Interviewer: The site has a tyrosine on one of its helices, offering a broad aromatic surface. It belongs to a DUF4258 domain-containing protein from a Candidatus Melainabacteria bacterium, and our target may be just one domain of that protein.

The target sequence is: MDFSSIDFRLHAVQRMYERGITTVDVKEVMKNGKIIEQYLDDKPFPSYLISGFINEKSLHIVVAIDNKTKKAIIITVYEPDPKLWQAGFEKRR

The starting nanobody is: QVQLQESGGGLVQPGGSLRLSCAASGSTSSIILTGWYRQVPGKERELVATITDDGITAFADSARGRFTISRGNAKNTVYLQMNNLKPEDTAVYYCWSKVNSGRLSSTWGQGTQVTVSS

Computed backbone of the complex, before any changes:
């Protein structure tokens, strides 16, 4: 992924701050996380699922990339459900 | 403790502008997110815009491109600039903050009426 700025959708910010996840946390995972799924046919921009950790808390980020402006758009952020994800939170059960 | 006081509401014609203010007092350094909700009678409150303590802004689709949100120089006042107002923007607008003082909590202002009518 190639981006120079990060924007947040309103509901992403709302969900983050209800769970104590900050924009600093999201920026850290965007920098050091791993792309685990890609949705290249998404409109208006391709999107990606990023997996990473803040301290010992696992986070998943859904992000769309506007490749022309180099803008990353945070669509949603969540803690993955271990009933749905294998250990390490990179593969679905 | 954080207290919020809204101001700036009023009656405006379609296409007009208003600027809402949210003045925070008390333990304002504990505020991590400030936002504006609006409520039409008989409906649930709708989140319209937010600004984080590090200045990241976000908007509902209905507000994007028409509204901006900013923080004053002293950081205790948040402004919602509303441009190109439409009758469907008529609502009571509430300032709201998420506060982290060791645990997360929320606080609300009392609301200010915005009416868009010809």
């Amino acid at each position: 992924m190639d981006f120079s700025s990060i924007d947040f959708r309103l509901h992403a910010v709302q969900r983050m701050y209800e769970r104590g996840i900050t924009t600093v946390d999201v920026k850290e995972v965007m920098k050091n996380g791993k792309i685990i799924e890609q949705y290249l046919d998404d409109k208006p921009f391709p999107s990606y699922l990023i997996s990473g950790f803040i301290n010992e808390k696992s986070l998943h980020i859904v992000v769309a990339i506007d490749n022309k402006t180099k803008k990353a758009i945070i669509i949603t952020v969540y803690e993955p459900d271990p009933k749905l994800w294998q250990a390490g939170f990179e593969k679905r059960r | 403790q954080v207290q919020l006081q809204e101001s700036g509401g009023g009656l405006v014609q379609p296409g007009g502008s208003l600027r809402l203010s949210c003045a925070a007092s008390g333990s304002t350094s504990s505020i991590i997110l400030t936002g504006w909700y609006r409520q039409v009678p008989g409906k649930e409150r709708e989140l319209v815009a937010t600004i984080t303590d590090d200045g990241i802004t976000a908007f509902a689709d209905s507000a994007r491109g028409r509204f901006t949100i900013s923080r004053g120089n002293a950081k205790n006042t948040v402004y919602l600039q509303m441009n190109n107002l439409k009758p469907e923007d008529t609502a009571v607008y509430y300032c709201w903050s998420k506060v982290n003082s060791g645990r997360l909590s929320s606080t609300w202002g009392q609301g200010t009426q915005v009416t868009v009518s010809s």

How should we read the results?

Designer: Every structure and every shift in binding here comes from computation, with nothing measured. Numbering runs sequentially along each chain, without an antibody scheme, so that target tyrosine is Y17. Mutations are always in the nanobody, and each design is compared with the incumbent, the best so far.

Interviewer: Take T52V, in CDR2, where the threonine rests against target Y17.

Designer: It is predicted to be severely damaging, and no reliable binding pose emerges. Valine has nearly the same shape but lacks the hydroxyl, which may help organize the loop. The contacts alone don't explain it.

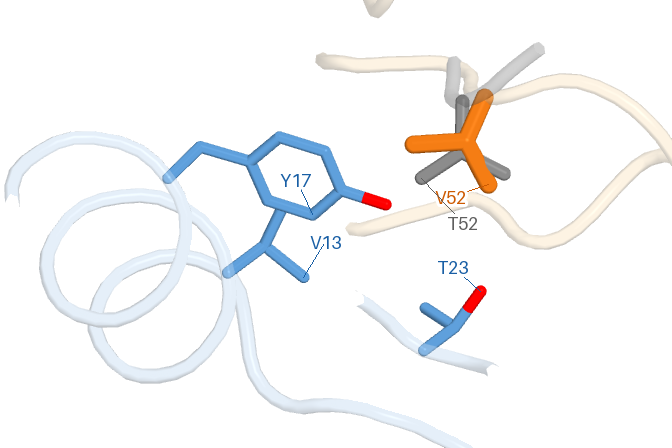
T52V laid onto the earlier pose near target V13, Y17 and T23, with the old side chain gray, the new one orange and target residues blue. The close-ups each come from a single predicted structure, whose polar contacts are dashed; the text counts only contacts that most of the models share.

Interviewer: What about T50R? That CDR2 threonine touches target L10.

Designer: This is predicted to be very damaging, leaving the nanobody without a convincing placement. A long, charged arginine probably suits the greasy leucine poorly, and target R9 could repel it.

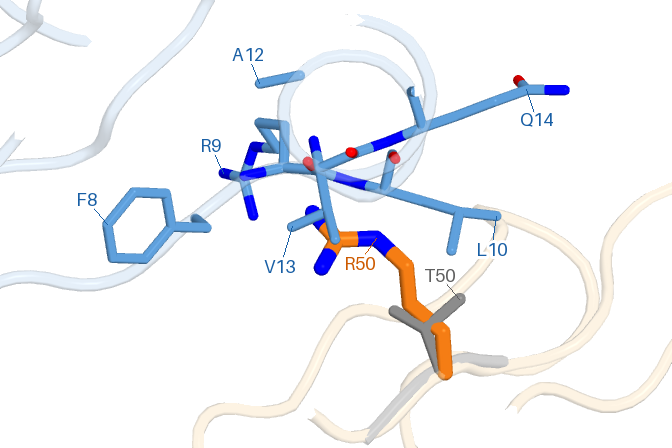
T50R overlaid on the earlier pose, with target R9, L10, V13 and Q14.

Interviewer: Suppose T52V is paired with I56V. T52 meets target Y17, while I56, also in CDR2, lies against target F8 and T23.

Designer: The pair is predicted to be highly damaging, with no dependable pose. T52V does that by itself, so we learn little about I56V.

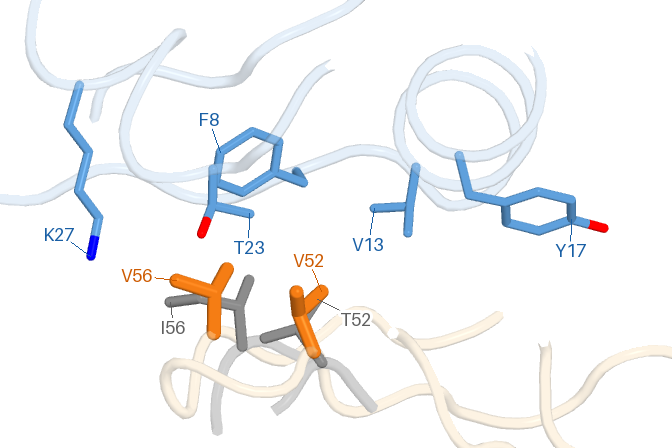
T52V and I56V, with target F8, Y17 and T23.

Interviewer: D54 in CDR2 hydrogen-bonds to target T23 and forms a salt bridge with target K27. How does D54E fare?

Designer: It is predicted to be severely damaging, and the docking becomes uncertain. Glutamate keeps the charge but adds a methylene, which may put the carboxylate out of position to serve both partners.

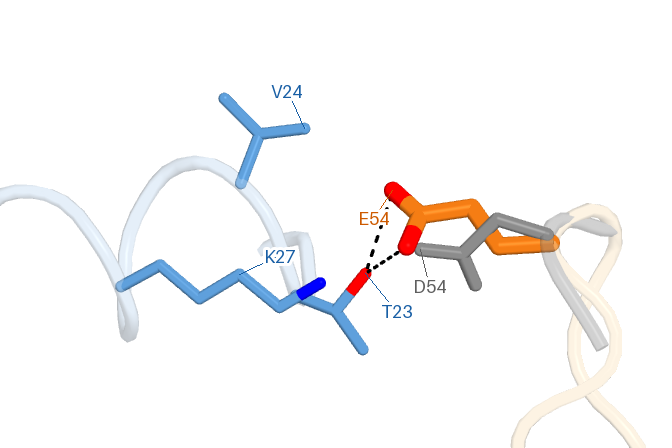
D54E beside target T23, V24 and K27.

Interviewer: Consider L33Y with L104Q. L33 in CDR1 contacts target V13 and Y17, and L104 in CDR3 contacts target R19 and G20.

Designer: Together they are predicted to be very damaging, with no trustworthy complex. Tyrosine may crowd the helix, but glutamine also replaces a hydrophobic side chain, and the effects can't be separated.

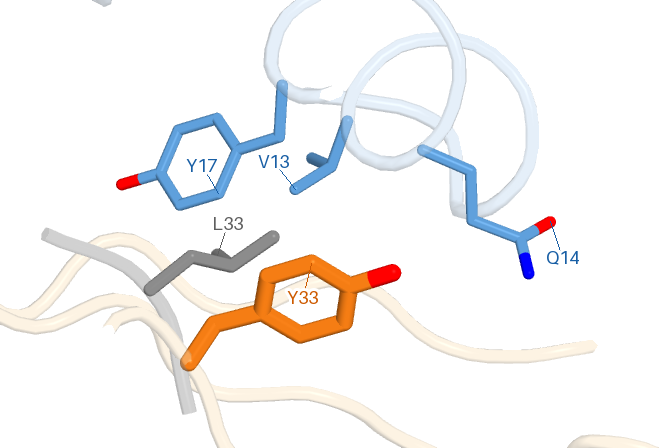
L33Y near target V13, Q14 and Y17.

Interviewer: And D53N with L104V? D53 in CDR2 only grazes target Y17, while L104 sits against target R19 and G20.

Designer: That combination is predicted to be strongly damaging, and no clear pose forms. Removing a charge could disturb CDR2, or a branched valine could alter CDR3, but the contacts don't identify a cause.

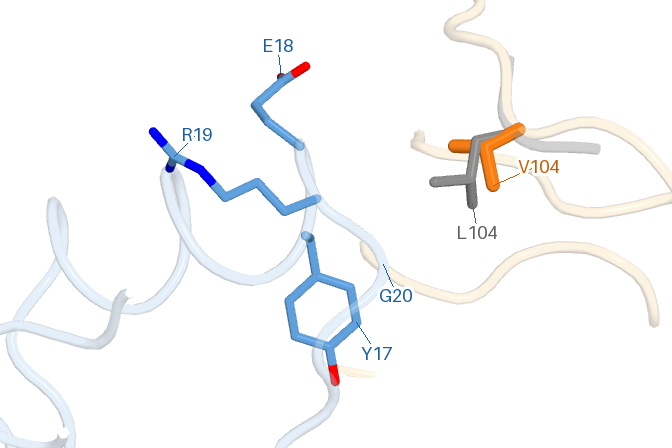
L104V placed on the earlier pose, near target Y17, R19 and G20.

Interviewer: What happens with L33E, replacing the leucine against target V13 and Y17?

Designer: It is predicted to be severely damaging, with no credible binding arrangement. Burying a carboxylate against valine and an aromatic ring would probably cost it its water without supplying a compensating charge.

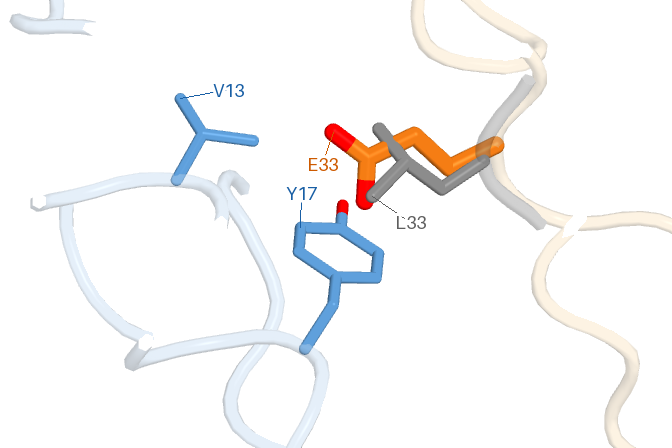
L33E overlaid on the earlier pose, with target V13 and Y17.

Interviewer: And L33I, at that same contact with target V13 and Y17?

Designer: L33I is predicted to be advantageous, and this design becomes the incumbent. I33 keeps Y17 but gives up V13, while the nanobody's I56 gains contact with target K27. Isoleucine branches closer to the backbone, which may let the neighboring loops settle better against the target.

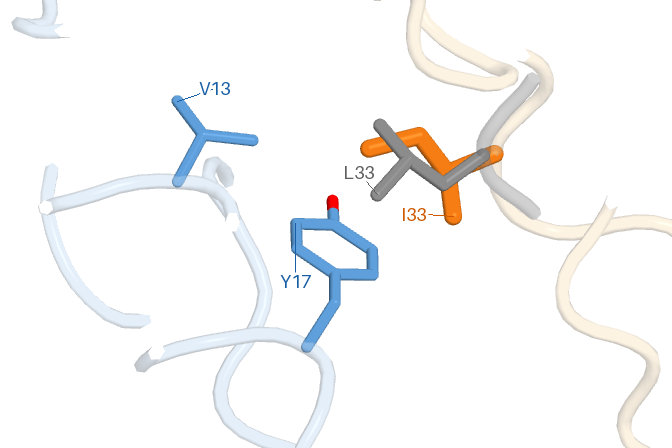
L33I beside target V13 and Y17.

Interviewer: With I33 in place, what does T52V do? The threonine still touches target Y17.

Designer: Again it is predicted to be very damaging, with no reliable pose. The same result in both backgrounds strengthens the inference that the hydroxyl matters.

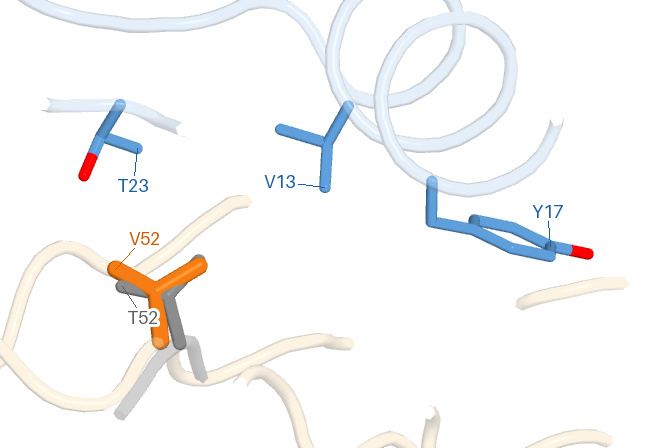
T52V with target V13, Y17 and T23.

Interviewer: Now take I56V with V99S. I56 contacts target F8, T23 and K27, whereas V99 in CDR3 has no persistent target contact.

Designer: The pair is predicted to be advantageous, so both mutations enter the incumbent. V56 retains F8 and T23 but releases K27. S99 makes no lasting contact either, though its nanobody neighbor K98 now rests on target Y17. Serine may let CDR3 shift, or the smaller valine may fit better; neither can take the credit alone.

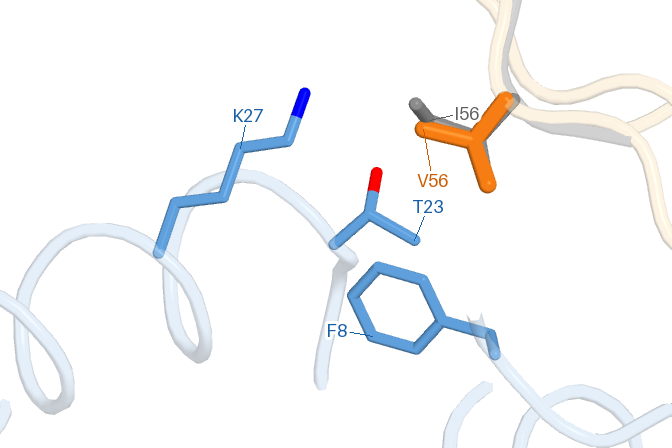
I56V near target F8, T23 and K27.

Interviewer: How about T50G with L104F? T50 meets target L10, and L104 now touches just target G20.

Designer: They are predicted to be highly damaging, leaving no convincing pose. Glycine removes the side chain facing L10 and may loosen the backbone, while phenylalanine adds bulk near G20. Either could be responsible.

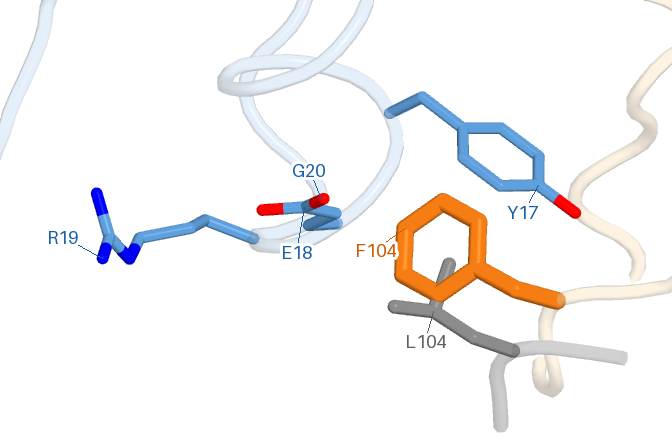
L104F laid beside target Y17, R19 and G20.

Interviewer: What if I33, against target Y17, goes back to leucine through I33L?

Designer: The reversal is predicted to be strongly damaging. L33 keeps Y17 and regains V13, but the nanobody's K98 loses Y17, and D54 loses a contact that the incumbent makes with target V24. Leucine seems to shift the wider fit, so touching more of the target locally need not help.

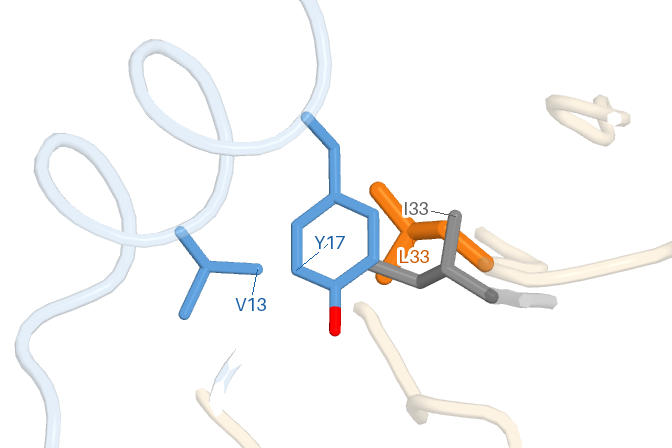
I33L with target V13 and Y17.

Interviewer: Consider T50S with D54E. T50 touches target L10, and D54 has its hydrogen bond to target T23, packing with V24 and salt bridge to K27.

Designer: This design is predicted to be severely damaging, with no settled placement. D54E has that effect alone in the starting nanobody, making it the likelier cause. Serine's own contribution remains unknown.

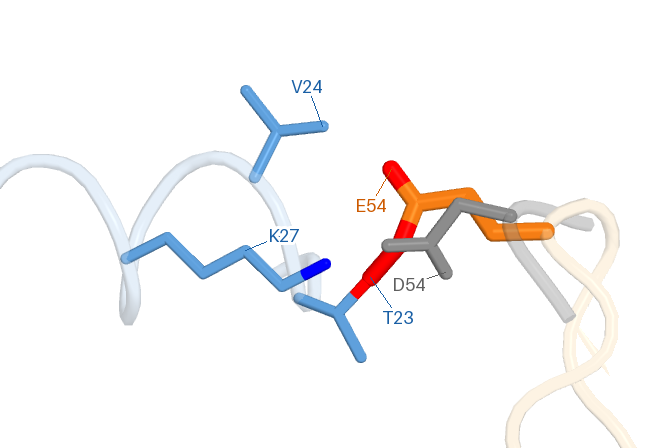
D54E near target T23, V24 and K27.

Interviewer: And I33Y with L104I, changing the residues against target Y17 and G20, respectively?

Designer: These are predicted to be very damaging, and the pose is unresolved. Tyrosine may be too large at 33, but both designs containing it also change 104, so that remains a suspicion.

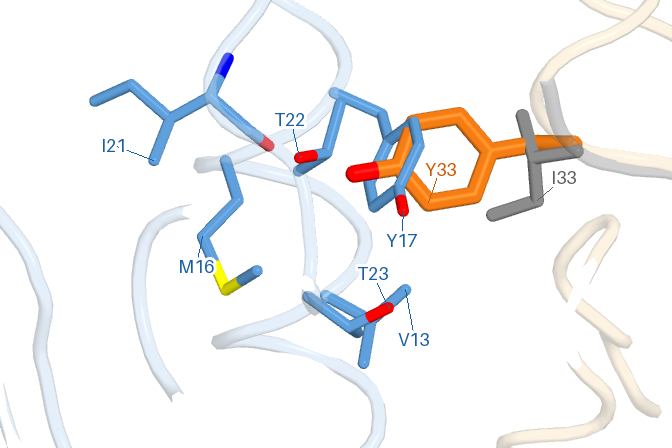
I33Y overlaid on the earlier pose, with target V13, M16, Y17 and T23.

Interviewer: What of T50L with L104S? The old residues contact target L10 and G20, respectively.

Designer: This pair is predicted to be advantageous and is carried forward. L50 extends across target L10, V13 and Q14, while S104 has no sustained target contact. Leucine plausibly covers the helix better than threonine, without arginine's charge, although serine may also contribute. Evidently this design can do without the contact at 104.

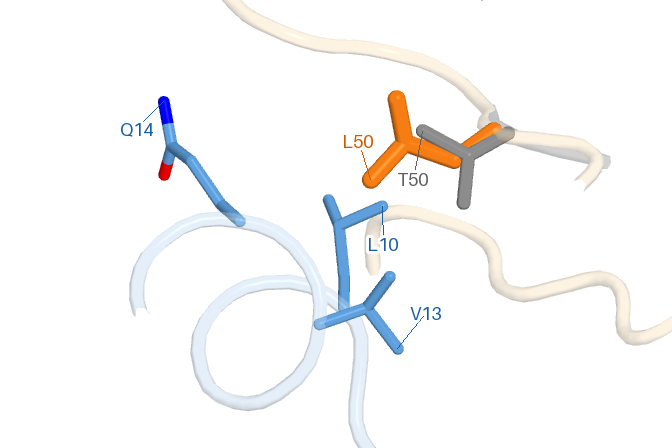
T50L beside target L10, V13 and Q14.

Interviewer: I32 and I33, neighbors in CDR1, both lean on target Y17. What do I32F and I33L do together?

Designer: They are predicted to be severely damaging, with no dependable complex. I33L is already unfavorable alone, though it retains a pose there. Phenylalanine might add crowding around Y17, but it isn't tested separately.

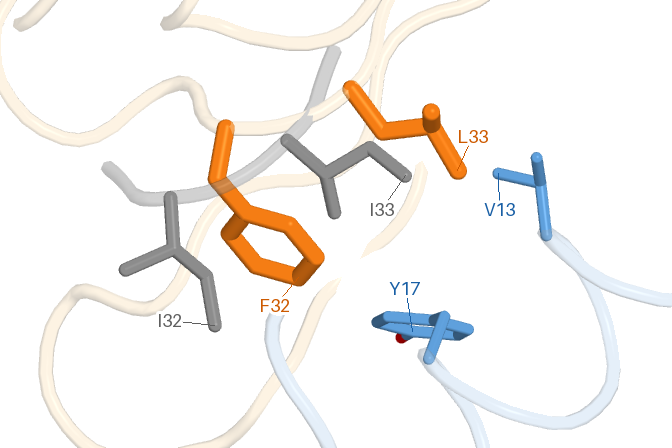
I32F and I33L with target V13 and Y17.

Interviewer: Take L50T with V56I. L50 spans target L10, V13 and Q14, and V56 contacts target F8 and T23.

Designer: Restoring those starting residues is predicted to be damaging, though less drastically. T50 reaches only L10, I56 adds K27 to its contacts, and the nanobody's D54 loses target V24. Reduced coverage of the helix is a plausible cause, but the two mutations remain entangled.

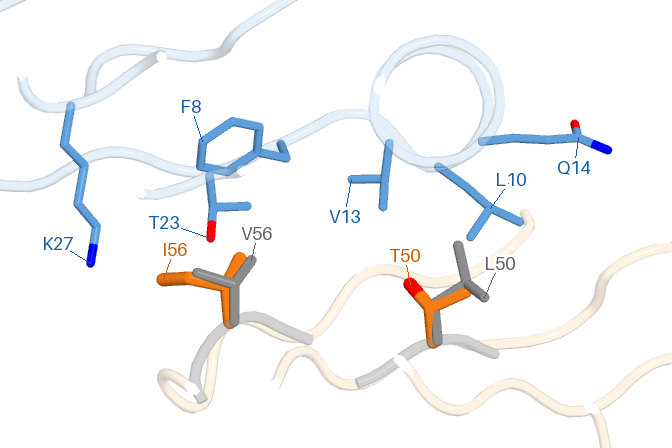
L50T and V56I, with target F8, L10, V13, Q14, T23 and K27.

Interviewer: And L50T with I33L? L50 covers that same helical patch, and I33 touches target Y17.

Designer: That pairing is predicted to be very damaging. L33 still meets Y17, but T50 retreats to L10 alone, and D54 again loses target V24. The V24 contact also disappears with I33L alone, suggesting that packing on the helix influences how CDR2 sits farther along.

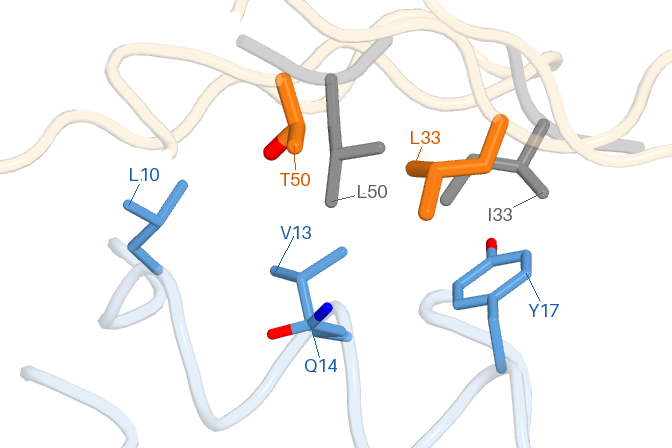
I33L and L50T near target L10, V13, Q14 and Y17.

Interviewer: What about I33E with D54G? I33 rests on target Y17, and D54 engages target T23, V24 and K27.

Designer: The combination is predicted to be severely damaging, with no credible pose. Glutamate puts charge where it is already unfavorable in the starting nanobody, while glycine removes the side chain that makes the hydrogen bond and salt bridge. Both probably hurt, but their shares are unknown.

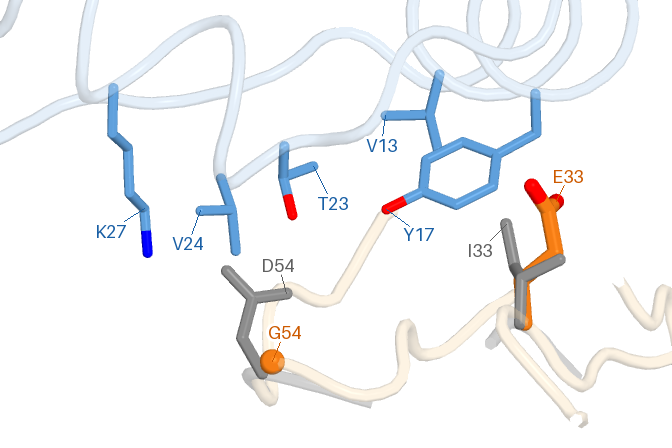
I33E and D54G laid onto the earlier pose, with target Y17, T23, V24 and K27.

Interviewer: Which design comes out best overall?

Designer: The one carrying L33I, T50L, I56V, V99S and L104S. It is predicted to be much better than the starting nanobody, and its interface is modelled with confidence.

Its sequence is: QVQLQESGGGLVQPGGSLRLSCAASGSTSSIIITGWYRQVPGKERELVALITDDGVTAFADSARGRFTISRGNAKNTVYLQMNNLKPEDTAVYYCWSKSNSGRSSSTWGQGTQVTVSS

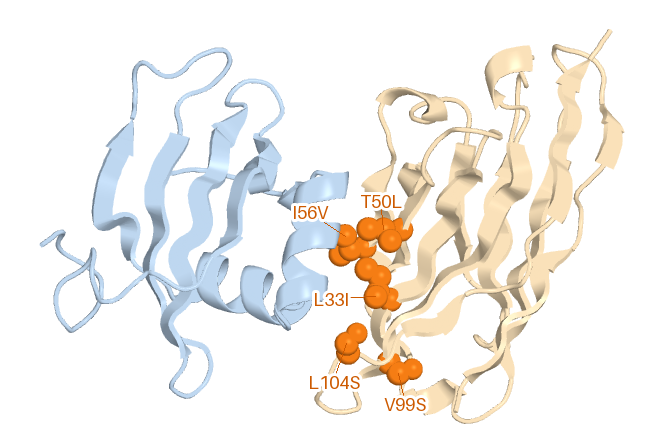
The whole final complex, with the target pale blue, the nanobody pale orange and side chains that differ from the start as orange spheres.

Interviewer: So what does this target want from a binder?

Designer: The predictions favor compact hydrophobic packing along its helix, beside a precisely placed acid. Around target Y17, the nanobody uses I32, I33 and T52. Isoleucine is preferred to leucine at 33, and threonine to valine at 52. L50 covers target L10, V13 and Q14, with framework L47 on L10 and Q14 and A58 on L10, though those two are never varied. V56 lies against target F8 and T23, while the short, acidic D54 engages T23, V24 and K27. Serines at 99 and 104 fit the best design without steady target contacts.

The predictions argue against arginine at 50, glutamate at 33, removing the hydroxyl at 52 and lengthening the acid at 54. Aromatic residues at 32, 33 and 104 also look risky, although that evidence comes only from paired mutations.